Researcher: The target is a dual specificity protein phosphatase: MSSRSKYSDGTSGSPPPVVDFSSPGLAVMEAERLLLSGRAVYTNADEVWPGLYIGNMDIAENCSEMRRRRFTHVLNCAHSSRRGGEIYDGMGITYMGIDAHDSPTYDMSANFNRAAEFIHTALKGGGKILVHCHVGVSRSATIVLAYLMLKQNMTLVEAIQKVKEGRGVFPNRGFLRQLIDLHIKLYGYRH

The starting design is an 87-residue minibinder: MEELLRDLDPEERELVEFIERLLSRYRFFKAAGDLELLDNLRDHIFSFAQSYPRKSRLRRRFIEFVLGFLFDDDDDDDRRRRRRRRR

The two are predicted to dock like this:
């Protein structure tokens, strides 16, 4: 079979799911296709949910811009001893660091719950939070997708579609697998 | 590209490595004949590549490399194979 239509191939009255969670060998590639559909928006920091931004290290290290945009919280998914929250001393910014590696073998899911709680608390308090890594497309995107699933009751497909409205992102394939596993834990194999 | 990678600071290196990963996925989807996705992926790659640090003297060379890749492979691999026969 050559390429298949995503909307009507072989269905008996229901459109096929965008990601088939019961077929693990395909689900990662289907998530990649969804992430890459449509045009990409990509700036130093892009709003993807009210008060929630995904960004790169350029904006995170630009303290005058962080002040101008009135960020109140930072979640740094590329934390290191040289690049921690000290840069924000005196700015009233609440900081959390995750020392994550952008590698398919890094267990990002170990951070999902505490990162999601940090984001949720910031937004419920009326804050504005930057979730970033170096490039702002893999580590930080994975955390934000997990937040939308855990705290905003979104499926993985819904979370991807929401983030894509604000910013082009492309988590590595291992992170996509971990997000698929989270989806299955939360929703089973349902789309 | 290897010579470009030698002197990169960590931030530049991570962007270059990310773009190389996307170029690898571009080749994969192109070989699979997924032409619809290729235009979108080209836009994604170009958009991400434009985030290369504006102050770096390597920015121009990096952008030229990305554009050269995308335009040199802009045609489908099937077009290169349109000579229709391997020998």
């Amino acid at each position: 079979m050559s390429s298949r239509s995503k909307y009507s191939d072989g269905t008996s009255g229901s459109p096929p799911p965008v990601v088939d969670f019961s077929s693990p060998g395909l689900a990662v590639m289907e998530a990649e296709r969804l992430l890459l559909s449509g045009r990409a928006v990509y700036t130093n920091a892009d709003e993807v949910w009210p008060g929630l931004y995904i960004g790169n290290m350029d904006i995170a290290e630009n303290c005058s811009e962080m002040r101008r945009r009135r960020f109140t919280h930072v979640l740094n998914c590329a934390h290191s001893s040289r690049r921690g929250g000290e840069i924000y001393d005196g700015m009233g910014i609440t900081y959390m660091g995750i020392d994550a590696h952008d590698s398919p073998t890094y267990d990002m899911s170990a951070n999902f719950n505490r990162a999601a709680e940090f984001i949720h608390t910031a937004l419920k308090g009326g804050g504005k939070i930057l979730v970033h890594c170096h490039v702002g497309v893999s580590r930080s995107a994975t955390i934000v997708l997990a937040y939308l699933m855990l705290k905003q009751n979104m499926t993985l497909v819904e979370a991807i579609q929401k983030v894509k409205e604000g910013r082009g992102v492309f988590p590595n394939r291992g992170f996509l697998r971990q997000l698929i596993d989270l989806h299955i834990k939360l929703y089973g194999y349902r789309h | 590209m290897e010579e470009l990678l030698r002197d990169l600071d960590p931030e530049e290196r991570e962007l270059v490595e990310f773009i190389e990963r996307l170029l690898s996925r571009y080749r994969f989807f192109k070989a699979a004949g997924d032409l619809e996705l290729l235009d979108n992926l080209r836009d994604h790659i170009f958009s991400f590549a434009q985030s290369y640090p504006r102050k770096s003297r390597l920015r121009r060379r990096f952008i030229e490399f990305v554009l050269g890749f995308l335009f040199d492979d802009d045609d489908d691999d099937d077009r290169r194979r349109r000579r229709r026969r391997r020998r």

How does it sit on the target?

Modeller: Every structure and binding effect here is computed, not measured. Two binder helices form the interface. On helix 2, L15, F18 and L22 cover a hydrophobic patch made of target V135, V137 and F170, while E14, R21 and R25 form salt bridges with target R139, D102 and E32, respectively. Binder D34, in the connecting loop, pairs with target R33. On helix 3, L37, L41 and H44 gather around target L36, and S47, F48 and S51 meet target Y42.

Researcher: Taking that design as the parent, is E11D+N40Q+S51L a tighter or a looser binder?

Modeller: Tighter, by prediction, so it becomes the parent. Binder E11 sits near the like-charged target E61, whereas the shorter D11 pairs with target R83 and touches H134. Binder Q40 hydrogen-bonds to the target G38 backbone, and L51 offers target Y42 a larger nonpolar surface. Any of the three could contribute.

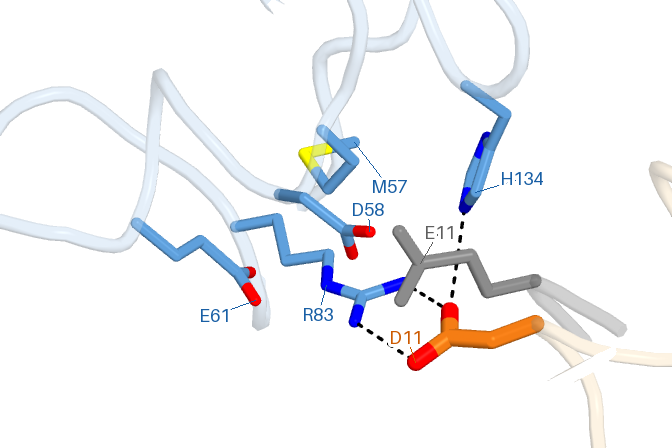
E11D near target E61, R83 and H134, with the old side chain gray, the new one orange and target residues blue. Each close-up shows one of several predicted models, with close polar atoms joined by dashes; only those that persist from model to model count as bonds in the text.

Researcher: Any binding benefit from F28L+H44L+F48M?

Modeller: None; it's a large predicted liability, with no reliable bound arrangement. In the parent, F28 touches target M29, F48 spans target Y42 and the hydrophobic patch, and H44 hydrogen-bonds to the backbone of target L36 and G38. A leucine side chain cannot make those bonds, which may be part of the cost.

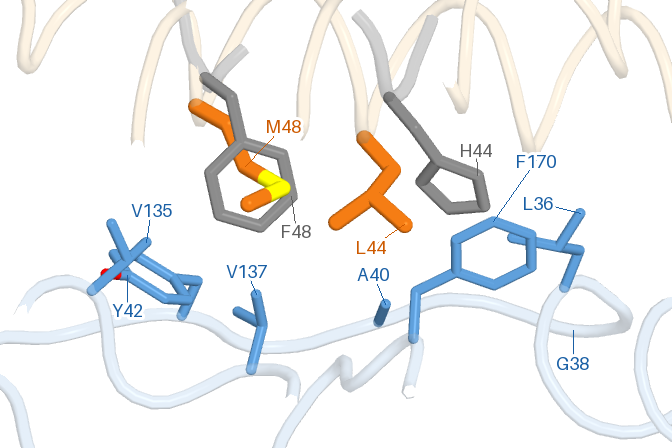
F48M and H44L with target L36, G38, Y42 and F170.

Researcher: What's the verdict on D11E+R25L+F48Y?

Modeller: Unfavourable, with much weaker predicted binding. Binder E11 still pairs with target R83, and Y48 adds hydrogen bonds to the target G168 and V169 backbone. But Y48 leaves target V135 and F170, and L25 gives up the salt bridge to target E32. The new bonds apparently don't compensate.

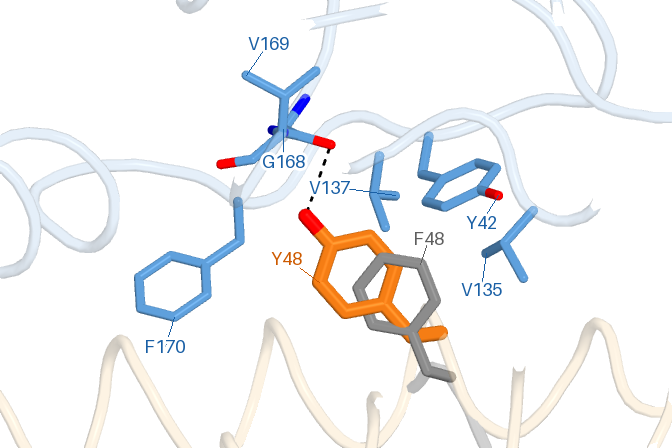
F48Y with target Y42, V137, G168 and V169.

Researcher: Does E14Q+L37D+H44V bind more tightly or more loosely than the parent?

Modeller: Far more loosely, the prediction says, and its placement is uncertain. The mutations remove the charge that pairs with target R139, the leucine against target R33 and L36, and the histidine's hydrogen-bonding ring. Their effects can't be separated.

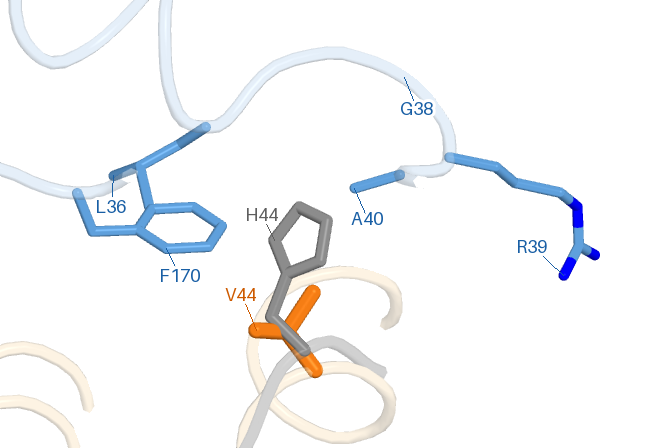
H44V laid onto the parent's pose, with target L36, G38 and F170.

Researcher: Is anything gained from K55L?

Modeller: No, predicted binding is weaker. Neither side chain at this loop position keeps contact with the target. Elsewhere, contacts shift both ways: binder Q40 loses its hydrogen bond to target G38, while binder H44 gains one to target Y42. The cause is unclear.

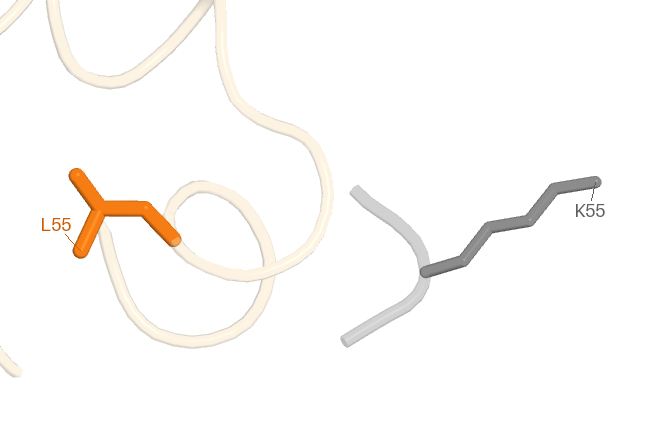
K55L with the parent laid onto the new pose and no target residue close enough to draw.

Researcher: How does S47D fare?

Modeller: Favourably: predicted binding improves, and this becomes the parent. Neither the serine it replaces nor the aspartate touches the target consistently, so the contacts don't explain the gain.

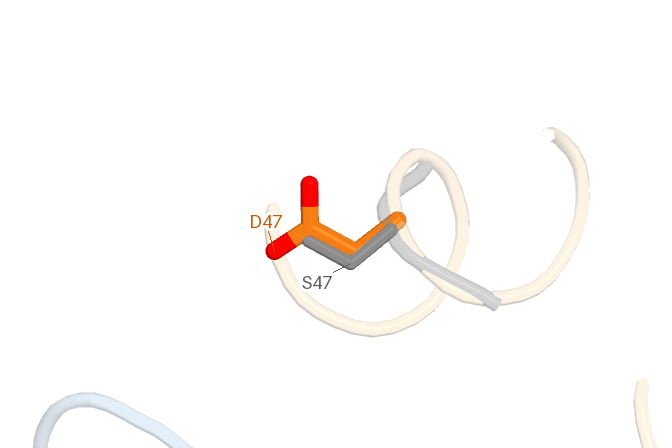
S47D, with no target residue near enough to show.

Researcher: Tighter or looser with R25F?

Modeller: Much looser in the model. Binder F25 lies against target E32, L36 and F170 but cannot form arginine's salt bridge to E32. That pairing seems worth more than nonpolar contact, even with the positive target R173 nearby, which also fits the round containing R25L.

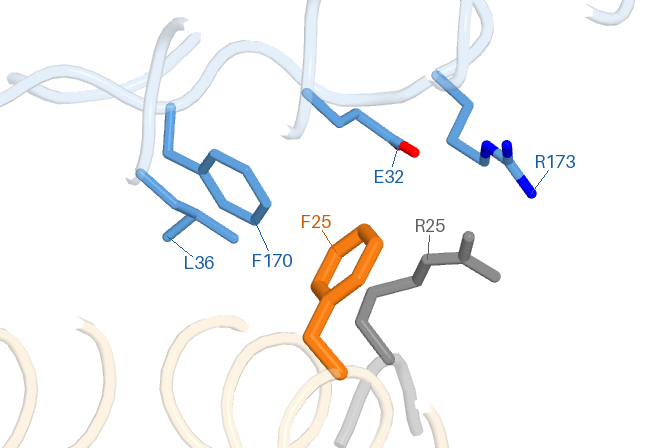
R25F with target E32, L36, F170 and R173.

Researcher: Does L41V help binding?

Modeller: No, it's a major predicted setback. Binder V41 still touches target L36, but binder R21 loses its salt bridge to target D102, among other shifts. The shorter, beta-branched valine may change how the helices settle on the target.

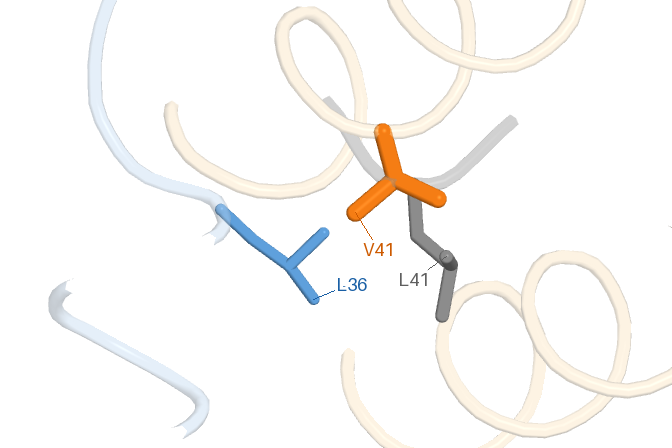
L41V beside target L36.

Researcher: What's the verdict on L22M+R25F+Y52G?

Modeller: Strongly unfavourable for predicted binding, with no dependable pose. The parent's L22 and Y52 have no stable target contact. R25F, already costly alone, could account for the loss, though the other two may add to it.

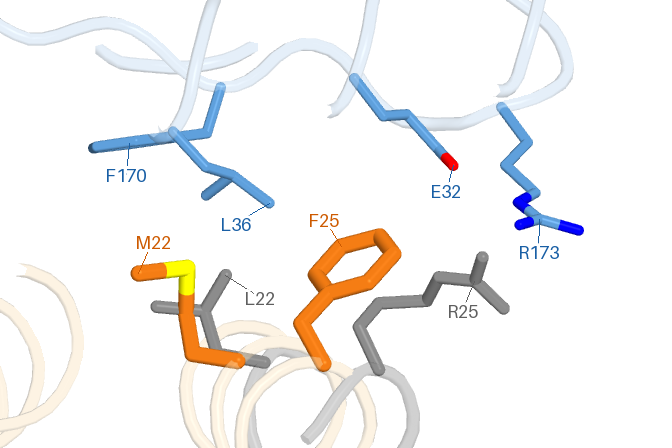
R25F and L22M with target E32, L36, F170 and R173.

Researcher: Relative to the parent, is D34L tighter or looser?

Modeller: It's predicted to be far looser, and can't be placed with confidence. Binder D34 forms a salt bridge with target R33 that leucine cannot replace. As this is a single mutation, it suggests that the aspartate anchors the loop to the target, or helps shape it.

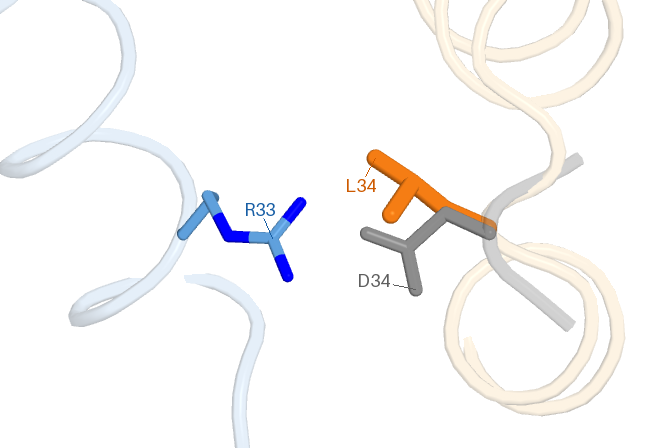
D34L laid onto the parent's pose, beside target R33.

Researcher: Any benefit from F18T+L22M+L37M?

Modeller: None; computed binding falls sharply. Binder F18 covers target V135, V137 and F170, while the small threonine only grazes the two valines. Binder M22 picks up target F170 and binder M37 keeps leucine's partners, so the missing ring is the likeliest cause, though it isn't isolated.

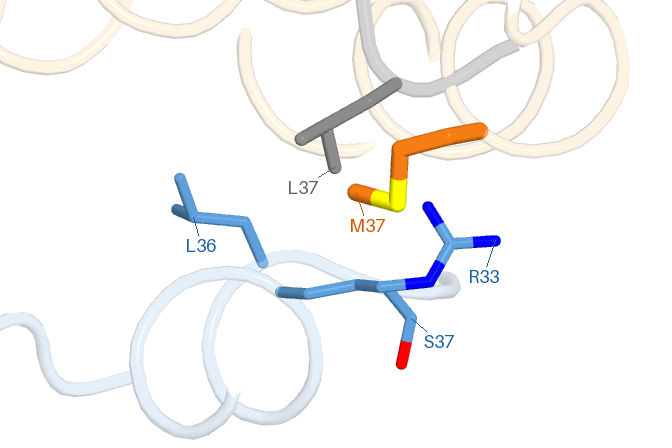
L37M with target R33, L36 and S37.

Researcher: How does F28N+Q40E+L51F come out?

Modeller: Unfavourably, with far weaker modelled binding and no settled pose. In the parent, these positions meet target M29, the G38 backbone and Y42, respectively. Losing an aromatic ring, losing glutamine's hydrogen-bond donor or crowding the tyrosine could each matter.

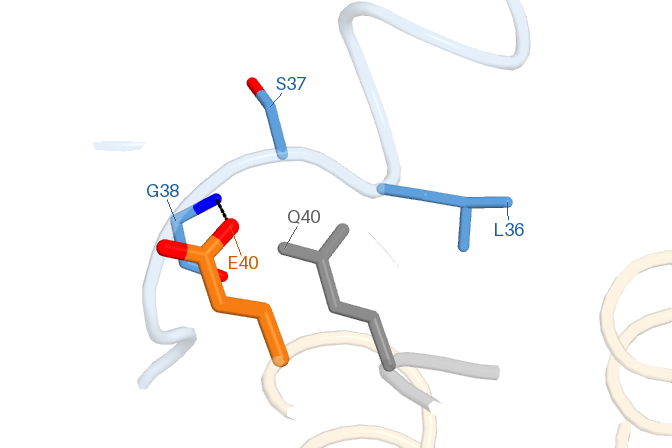
Q40E with target L36, S37 and G38.

Researcher: Does D11E+L15F+R25A tighten or loosen binding?

Modeller: It loosens predicted binding greatly. Binder E11 keeps target R83 but approaches the like-charged D58, and binder F15 stays on target V135. Alanine cannot pair with target E32, and binder R21 also loses target D102. Those two missing salt bridges plausibly contribute.

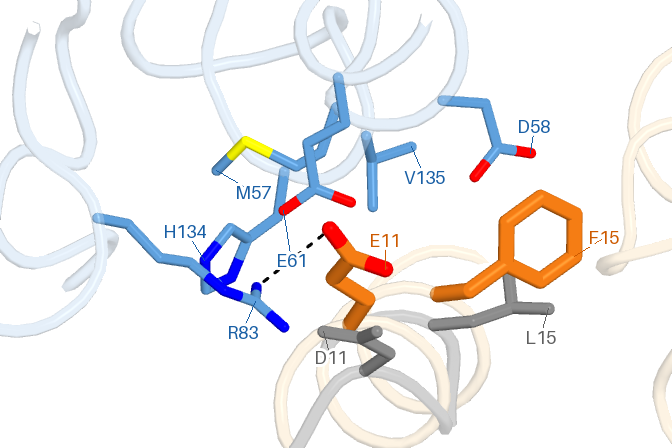
D11E and L15F with target D58, R83, H134 and V135.

Researcher: Is there any advantage in E14Q+L37K+Q40E?

Modeller: None. It carries a heavy predicted penalty, and no trustworthy complex emerges. Judging from the parent, Q14 gives up the charge pairing with target R139, and K37 would put a positive charge beside target R33.

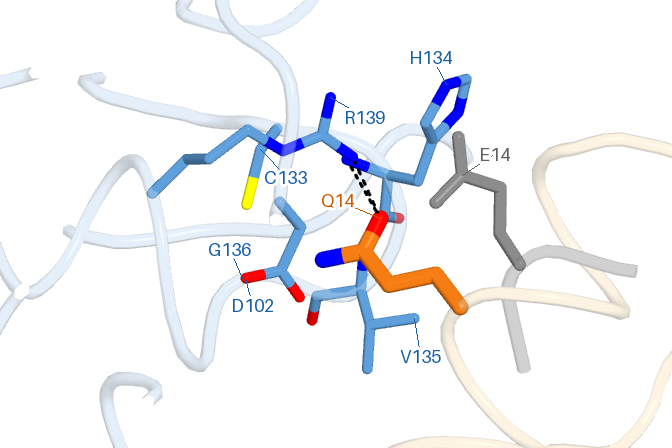
E14Q with target D102, H134 and R139.

Researcher: And the verdict on E14R+L15Y+Q40M?

Modeller: Unfavourable: binding is expected to be much weaker, and the pose is unresolved. Binder R14 would face target R139 with a like charge, Y15 would bring a bulkier group to target V135, and M40 lacks an amide for the target G38 backbone.

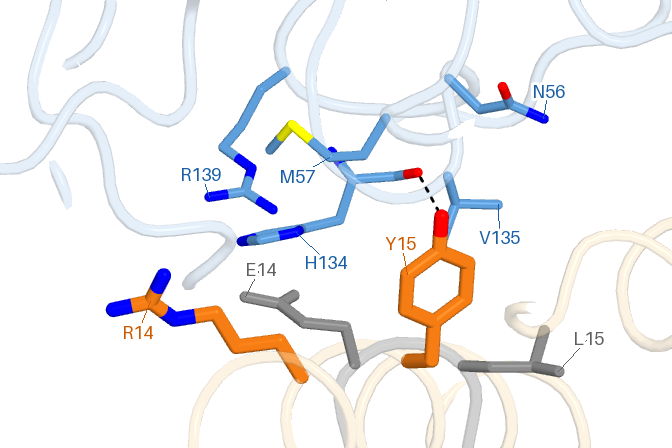
E14R and L15Y with target H134, V135 and R139.

Researcher: Is F18L+L37M+L51V a tighter or a looser binder?

Modeller: Far looser, as modelled. Binder M37 and V51 retain the parent's partners, but L18 reaches only target V137, leaving V135 and F170. As in the round with F18T, a smaller side chain seems unable to span the patch, although other mutations accompany it both times.

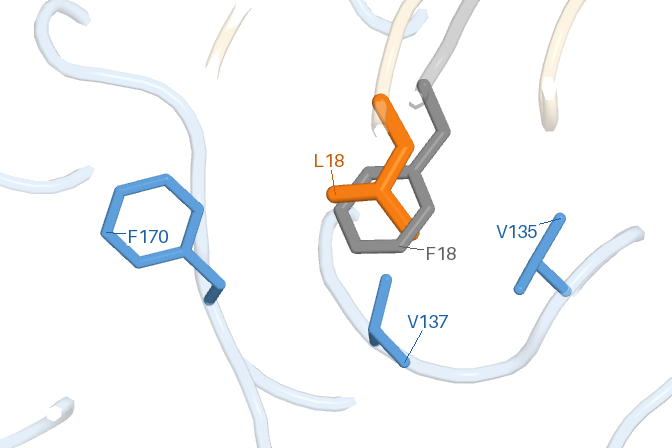
F18L with target V135, V137 and F170.

Researcher: Any binding benefit from E14S+L37H+Q40V?

Modeller: No, a large predicted loss, with no clear docking position. Serine can't keep the salt bridge to target R139, histidine is more polar than the leucine against target L36, and valine's side chain can't hydrogen-bond to target G38. Which matters most is unknown.

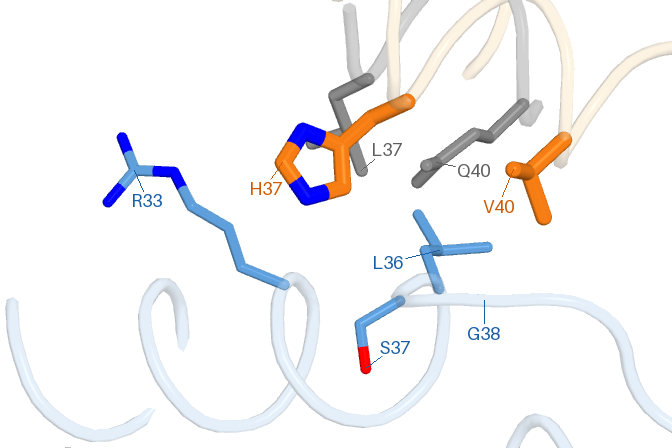
L37H and Q40V with target R33, L36, S37 and G38.

Researcher: Which design is best overall?

Modeller: The one carrying E11D+N40Q+S47D+S51L, with a confidently modelled interface and far better predicted binding than the start: MEELLRDLDPDERELVEFIERLLSRYRFFKAAGDLELLDQLRDHIFDFAQLYPRKSRLRRRFIEFVLGFLFDDDDDDDRRRRRRRRR

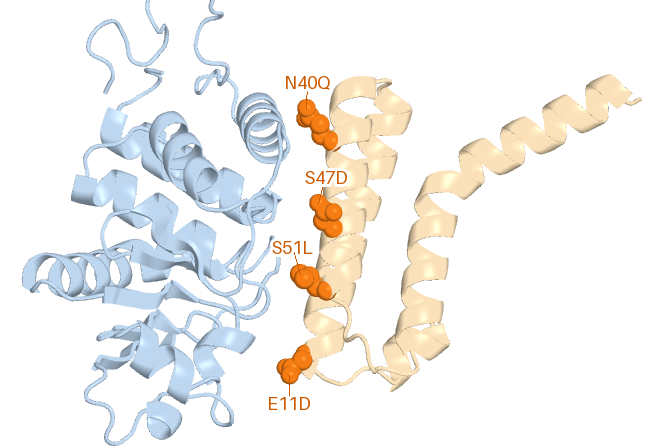
The final complex, with the target pale blue, the binder pale orange and side chains that differ from the start as orange spheres.

Researcher: So what does this target want from a binder?

Modeller: The predictions favour a hydrophobic centre bordered by matched charges. Single mutations give the firmest guidance: keep binder R25 for target E32, binder D34 for target R33, and leucine rather than valine at binder position 41 for target L36. Aspartate at binder position 47 and lysine at 55 are also preferred, for unclear reasons.

Combined mutations suggest, less directly, keeping phenylalanines at binder positions 18 and 48 over target V135, V137 and F170, and leucines at 37 and 51 against target L36 and Y42. They also favour binder D11 and E14 opposite target R83 and R139, and binder Q40 and H44 for hydrogen bonds to the target backbone around G38.

The predictions argue against trading salt bridges for nonpolar contact, shrinking the central hydrophobic side chains, or removing the groups that bond to the target's backbone.